Designing a minibinder against a deazaflavin-dependent oxidoreductase

A tryptophan sits in a helix at this site, with a run of strand residues on one hand and a cluster of tyrosines on the other. The target is a deazaflavin-dependent oxidoreductase of the nitroreductase family, from the Terrabacteria group, and the chain shown may be one domain of it. The binder has 63 residues. All structures and outcomes here come from computation, and none from experiment.

Target sequence: MPVIELTTIGRKSGQERAVLLTSPLQEGDTLVVVASRGGDDHHPAWYLNLVQNPQVGVVLKGQPKQQMTARVATSAERERMWPTVTATYKGYAGYQSKTDREIPLVLLEPIS

Starting binder: QSFKEIILDQIDDFLLKHGLKSDYREKPKVKGKHFEYGDYYIEVIASQDSNGKIDVMIEQKDN

Structure prediction before any mutation:
């Protein structure tokens, strides 16, 4: 699974905050990331940040930072993608079983 | 290269890029552990499945 660096705007500080994340699914130029935080009951900070400010920076291996728009997958999109996400990395199903929170999928879409 | 070595290398690279060093190597498969750096802290969550695939989150978070 590729590892990306995602830059969001911290919802408390207003400053850029970085996270290294695994991406289990790519659809065209769209990257999919999982707001699992290892199955914790609380959303990861990067998820809460991008919900408030969906303009994000993304660094792929060996490429310059690009701006993307973050979007939370709809229920229908999540239902479609979740089987592939859990087939790629079995641990995501385990994370979901640890919490009553429906773990979101986030689409990082090219700006066009 | 072992799972622990891969994760420690990624942590080191992340901290170096952001100009930070700390005692982040307290336990393997760290979950919820964090190290405070002024107005933010670092949280590390990483795991490996039975196929050897690695899921990682190394996050700079607001305090």
């Amino acid at each position: 699974m590729p590892v990306i660096e995602l830059t969001t705007i911290g919802r408390k500080s207003g400053q850029e905050r970085a996270v290294l994340l695994t991406s289990p699914l790519q659809e065209g130029d769209t990257l999919v990331v999982v707001a699992s935080r290892g199955g914790d009951d609380h959303h990861p900070a990067w998820y809460l940040n991008l919900v408030q400010n969906p303009q994000v920076g993304v660094v792929l291996k060996g490429q310059p930072k690009q701006q993307m728009t973050a979007r939370v997958a709809t229920s229908a999109e999540r239902e479609r993608m979740w089987p592939t996400v859990t087939a790629t990395y079995k641990g995501y199903a385990g994370y979901q079983s640890k919490t009553d929170r429906e773990i979101p999928l986030v689409l990082l879409e090219p700006i066009s | 290269q072992s799972f622990k070595e891969i994760i420690l290398d990624q942590i080191d690279d992340f901290l170096l890029k952001h100009g930070l060093k700390s005692d982040y190597r307290e336990k393997p498969k760290v979950k919820g552990k964090h190290f405070e750096y002024g107005d933010y802290y670092i949280e590390v969550i990483a795991s490996q499945d039975s196929n050897g695939k690695i899921d990682v989150m190394i996050e700079q978070k607001d305090n």

In the starting model, the binder's fourth strand pairs with the target's backbone at A18, L20 and T22, with its third strand and first helix on either side. Each mutant is made from, and compared with, the best design so far, called the reference.

1. Binder D49, on the third strand, rests against target Y89. What is D49L likely to do to binding? Likely diminish it greatly. The mutant cannot be placed reliably on the target. Leucine might seem a natural partner for an aromatic ring, but this spot may need a polar side chain.

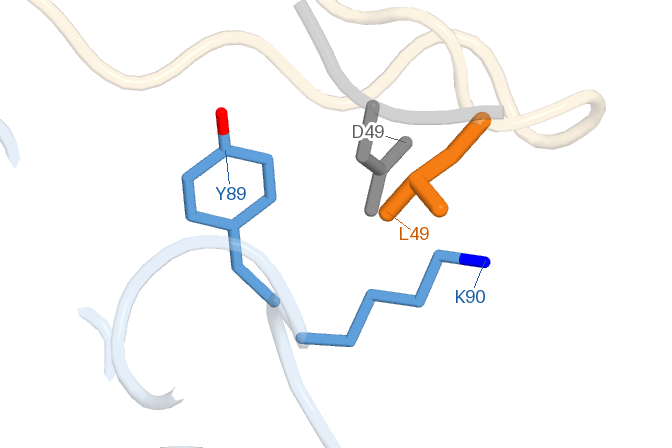
D49L near target Y89 and K90, with the old side chain gray, the new one orange and target residues blue. These views use one predicted model apiece and draw its polar contacts as dashes; the text counts only contacts that most of the models share.

2. Suppose D49N, at the same contact with target Y89, is said to impair recognition. True? True, recognition is predicted to suffer badly, and no dependable pose emerges. Asparagine keeps the size and polarity of aspartate, so the negative charge probably matters, perhaps because target K90 is nearby.

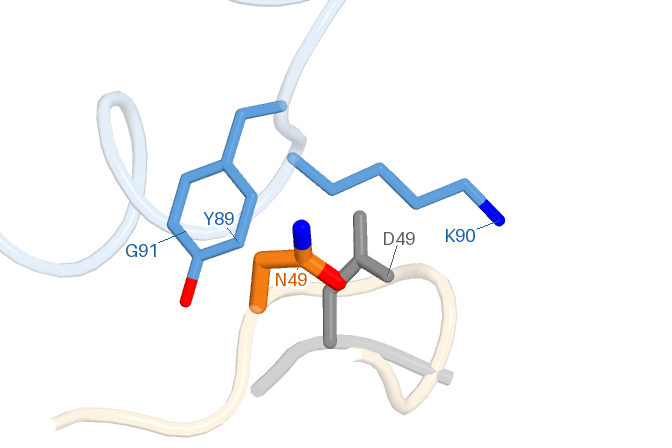
D49N overlaid on the reference pose, with target Y89, K90 and G91.

3. Binder Y40, in a loop, grazes target R17. Binder K53, on the fourth strand, lies against target Y89 and hydrogen-bonds to the T88 backbone. Do Y40L and K53G together hurt or help? They hurt predicted binding severely. L40 has no lasting contact, G53 only brushes Y89, and binder V56 leaves target V3. New hydrogen bonds, from binder D49 to the target K90 backbone and binder D55 to target T22, do not compensate. Losing the lysine's reach is a plausible cause, but either change could be responsible.

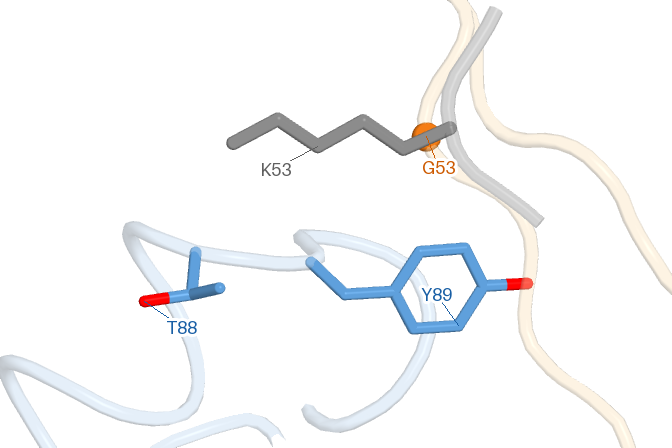
K53G with target T88 and Y89.

4. Binder D55, on the fourth strand, nestles against target Y89 and Y92 and hydrogen-bonds to Y92 and Y95. What is D55V likely to do? Likely weaken binding sharply. The model finds no convincing placement. Valine suits a strand, but it cannot accept hydrogen bonds from tyrosine hydroxyls, which may explain the loss.

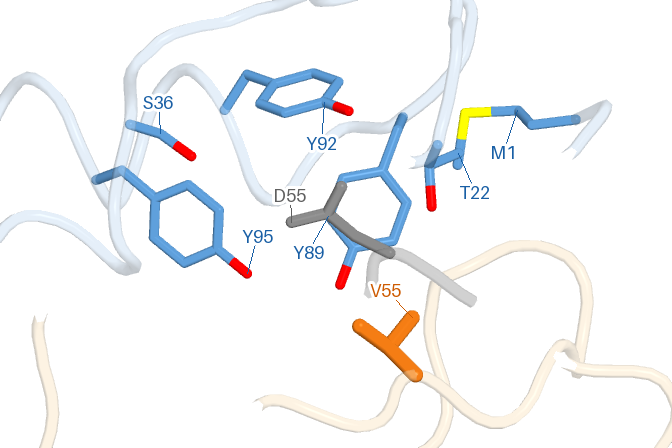
D55V overlaid on the reference pose, with target T22, Y89, Y92 and Y95.

5. D55F replaces that same aspartate among the target's tyrosines, and I58W replaces a binder residue that touches target L20 and pairs with its backbone. Would the two impair recognition? Yes, heavily, according to the prediction, and the pose becomes uncertain. Two large rings may crowd the strand pairing, and phenylalanine gives up the aspartate's hydrogen bonds, but their effects cannot be separated.

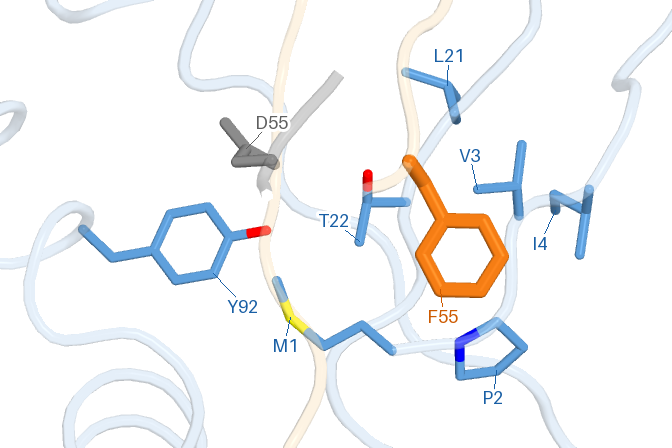
D55F overlaid on the reference pose, with target V3, L21, T22 and Y92.

6. Binder N51, in a loop, has no regular target partner. Binder E59, on the fourth strand, touches target V19, A45 and W46 and hydrogen-bonds to the W46 backbone. Do N51S and E59T hurt or help? They hurt, with far poorer predicted binding and no settled pose. Threonine is probably too short to reach that backbone, though the loop change may contribute.

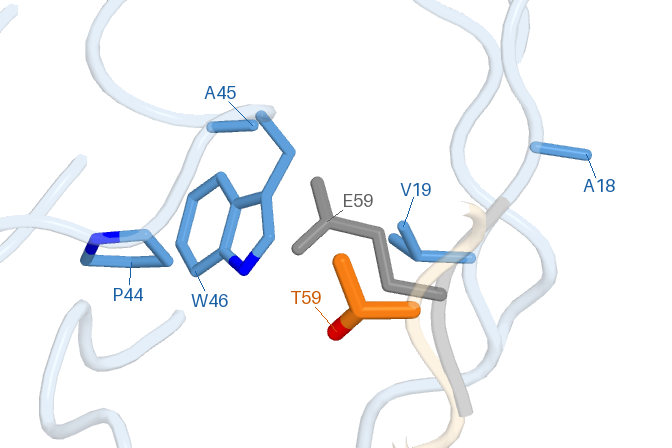
E59T with target V19, A45 and W46.

7. Binder E43, on the third strand, forms a salt bridge with target R37. What is E43P likely to do to binding? Likely reduce it a great deal. Proline hardly reaches R37. Binder D62 gains contacts with target G10 and the R11 backbone, and binder K61 moves away from the like charge of R37, but these are not enough. The likely costs are the lost salt bridge and a strand disturbed by proline, which has no backbone NH.

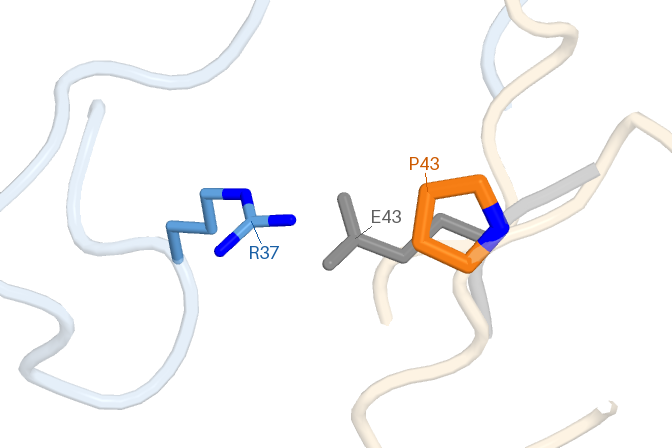
E43P with target R37.

8. Binder M57, on the fourth strand, lies against target R37 and W46, while binder E59 touches target V19, A45 and W46. Is it true that M57W with E59Y would impair recognition? True, the expected loss is large, and the mutant has no trustworthy pose. The space around W46 may suit flexible chains better than rigid rings, although neither change is tested alone.

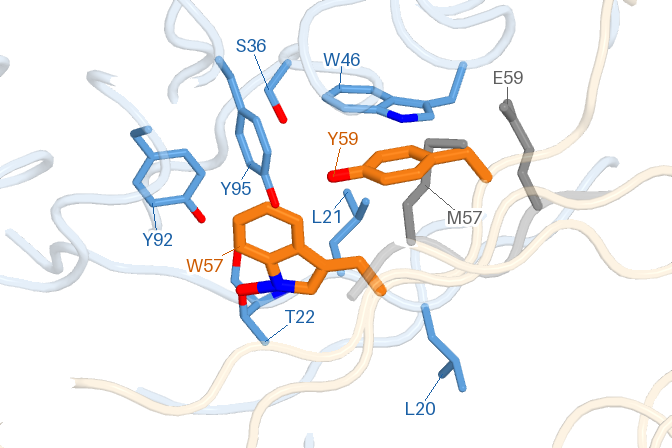
M57W and E59Y with target L21, S36, W46 and Y92.

9. Binder I58 meets target L20 through both side chain and backbone. Does I58T hurt or help? It hurts modelled binding badly, leaving the binder's position in doubt. Threonine keeps the branched shape but is smaller and polar, so a well-fitted hydrophobic contact with L20 appears to matter.

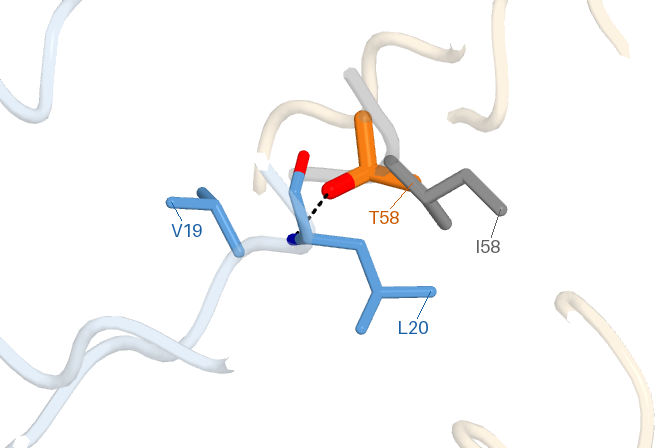
I58T with target V19 and L20.

10. Binder D55 touches target Y89 and hydrogen-bonds to Y92 and Y95. What is D55N likely to do? Likely diminish binding greatly, again without a reliable pose. Asparagine is similar in size and can still form hydrogen bonds. Taken with valine and phenylalanine, this suggests that the tyrosines favor the charged carboxylate itself.

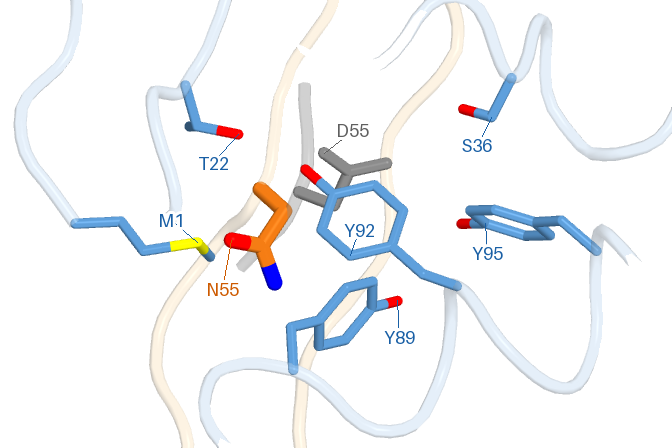
D55N with target T22, Y89, Y92 and Y95.

11. D49Y alters the binder's contact with target Y89, and N51T alters a loop residue with no regular partner. Would they impair recognition? They would, and severely in the prediction, which cannot settle on a pose. The result fits a need for aspartate at 49, though N51T may share the blame.

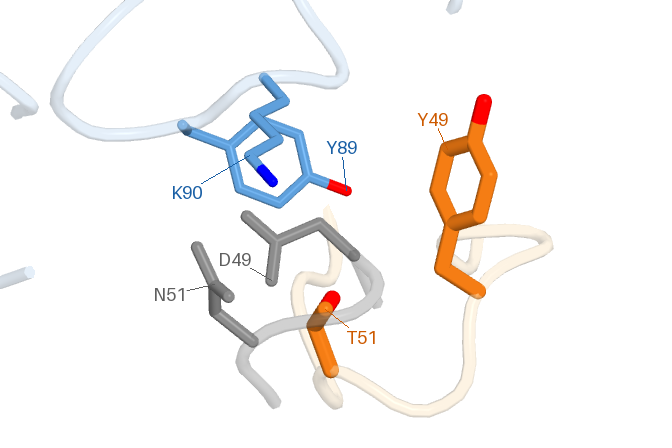
D49Y and N51T overlaid on the reference pose, with target Y89 and K90.

12. Binder Y40 only skims target R17. Does Y40M hurt or help? It hurts, with a steep predicted loss and no credible placement. So faint a contact does not explain this. The ring may support the binder's own fold, which would also fit the earlier mutant carrying leucine here.

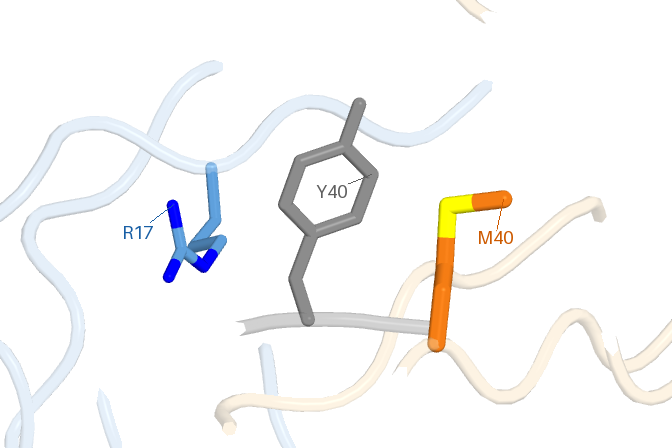
Y40M with target R17.

13. Binder Q10, in the first helix, makes only glancing contact with target V3 and L20. What is Q10Y likely to do to binding? Likely enhance it. The tyrosine settles against both residues, and binder D62 gains a contact with target G10. A broad ring probably covers this hydrophobic patch better than a polar glutamine. Q10Y is kept, and this mutant becomes the reference.

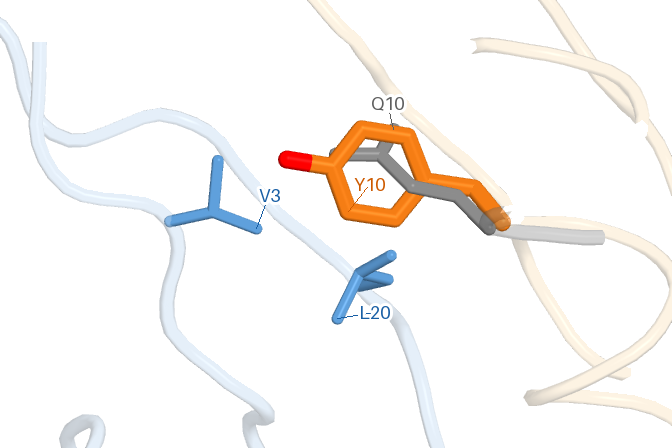
Q10Y with target V3 and L20.

14. Binder E59 holds the target W46 backbone. Binder D62, in the terminal loop, touches target G10, hydrogen-bonds to S13 and the R11 and K12 backbone, and forms a salt bridge with R17. Would E59Y with D62I impair recognition? Yes, it is predicted to fall sharply, with no clear pose. Isoleucine's side chain can make none of the aspartate's polar bonds, but E59Y may be costly too.

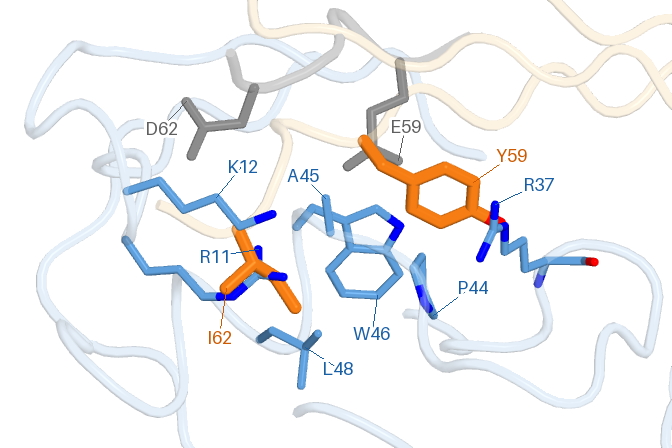
E59Y and D62I overlaid on the reference pose, with target R11, K12, A45 and W46.

15. Binder F14, in the first helix, covers target A18, V19 and L20, and binder E43 pairs with target R37. Do F14S and E43Q hurt or help? They hurt computed binding greatly, and the complex cannot be modelled with confidence. Serine gives up hydrophobic surface and glutamine gives up the charge, so either could account for it.

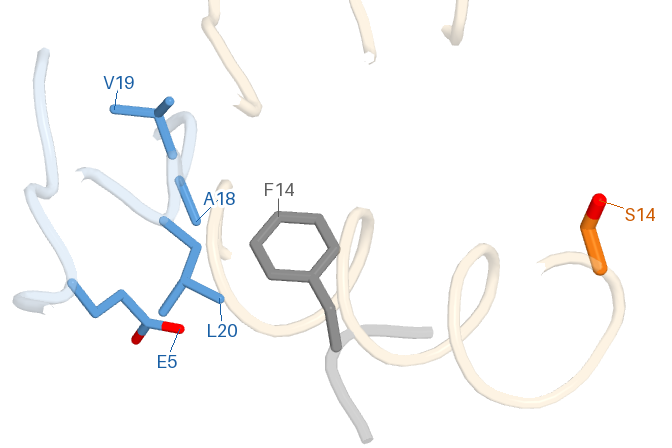
F14S overlaid on the reference pose, with target E5, A18, V19 and L20.

16. In the reference, binder H18 in the first helix touches target A18 and hydrogen-bonds to E5. Binder V56, on the fourth strand, touches target V3 and bonds to T22 through its backbone. What are H18M and V56M likely to do? Likely enhance binding. M18 keeps the A18 contact without the E5 bond, and M56 keeps all of valine's contacts. Binder M57 gains contact with target W46, and binder D55 trades its bond to target Y95 for one to T22. The strand may be sitting more snugly, but this mutant alone cannot show which change helps. Both are carried into the new reference.

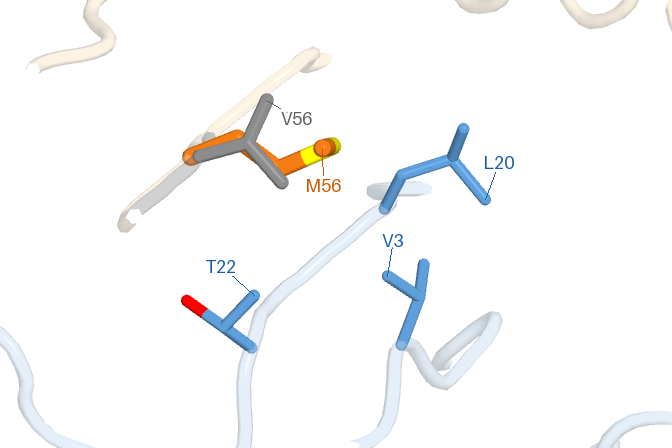
V56M with target V3, L20 and T22.

17. M56V restores valine at the binder's contact with target V3 and T22, leaving M18 in place. Would it impair recognition? It would, by a wide predicted margin. Valine makes the same direct contacts, but its neighbors shift. Binder M57 loses target L21, binder K17 lies less closely against target E5, and binder D55 swaps T22 for Y95. Binder E59 gains a bond to the target A45 backbone, while binder K61 approaches the like charge of target R37. Methionine at 56 therefore matters, at least alongside M18, perhaps because its longer chain helps seat the strand. The reference keeps M56.

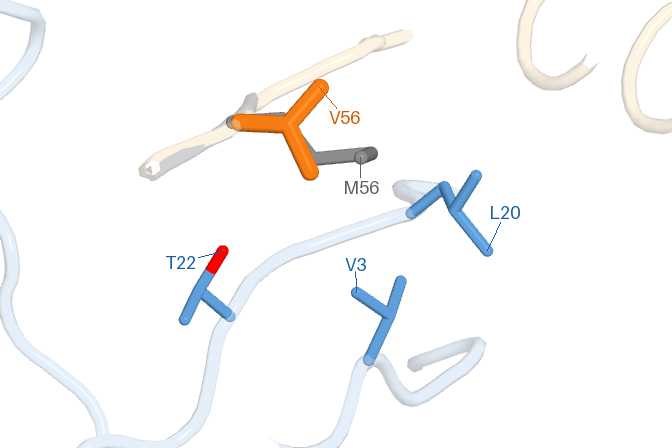
M56V with target V3, L20 and T22.

18. Binder K17, in the first helix, forms a salt bridge with target E5, and binder A46, on the third strand, just brushes target Y95. Do K17R and A46D hurt or help? They hurt predicted binding severely, and no firm pose remains. Arginine preserves the charge, so an aspartate that unsettles the strand is a reasonable suspect, but the two are not tested apart.

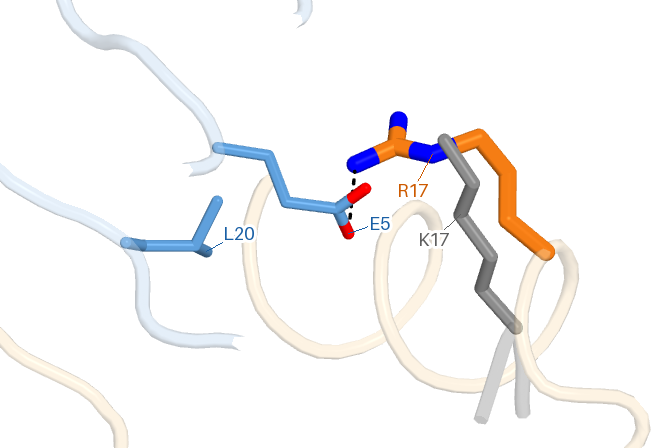
K17R with target E5 and L20.

The best design overall is mutant 16, which carries Q10Y, H18M and V56M. It is predicted to bind far better than the starting design, and its modelled interface is confident.

Final binder: QSFKEIILDYIDDFLLKMGLKSDYREKPKVKGKHFEYGDYYIEVIASQDSNGKIDMMIEQKDN

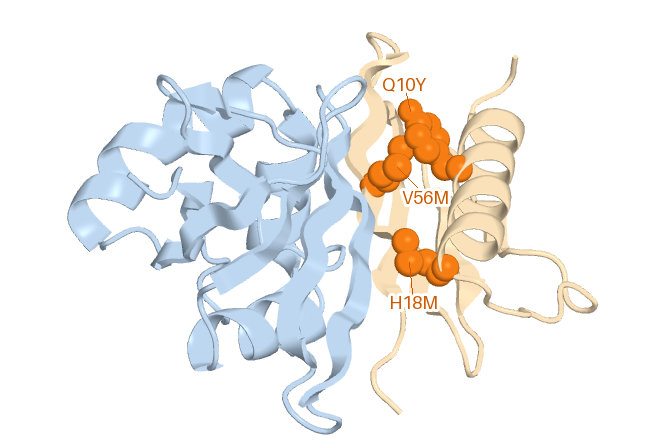
The final complex, with the target pale blue, the binder pale orange and side chains that differ from the start as orange spheres.

What does this target want from a binder? The predictions favor a strand that pairs with target A18, L20 and T22 through binder positions 60, 58 and 56, with hydrophobic side chains over the adjoining surface. That means isoleucine at 58 against L20, methionine at 56 and tyrosine at 10 against V3, and phenylalanine at 14 across A18 to L20. Methionine at 18 is retained, with no evidence that it helps by itself.

Around this core, the predictions favor acidic binder residues: D49 and D55 at the target's tyrosines, and E43 opposite target R37. Binder M57 and E59 near target W46, D62 at the target's R11 to S13 loop, K53 by target Y89 and K17 opposite target E5 also look worth keeping. Like F14, however, they are only changed in pairs, so their individual value is less certain.

The models argue against neutralizing D49 or D55, even with asparagine, and against proline at 43, threonine at 58 or a return to valine at 56 alongside M18. Large rings at 55, 57, 58 and 59 fare poorly in every combination tried. Binder Y40 is best left alone, despite how little of the target it touches.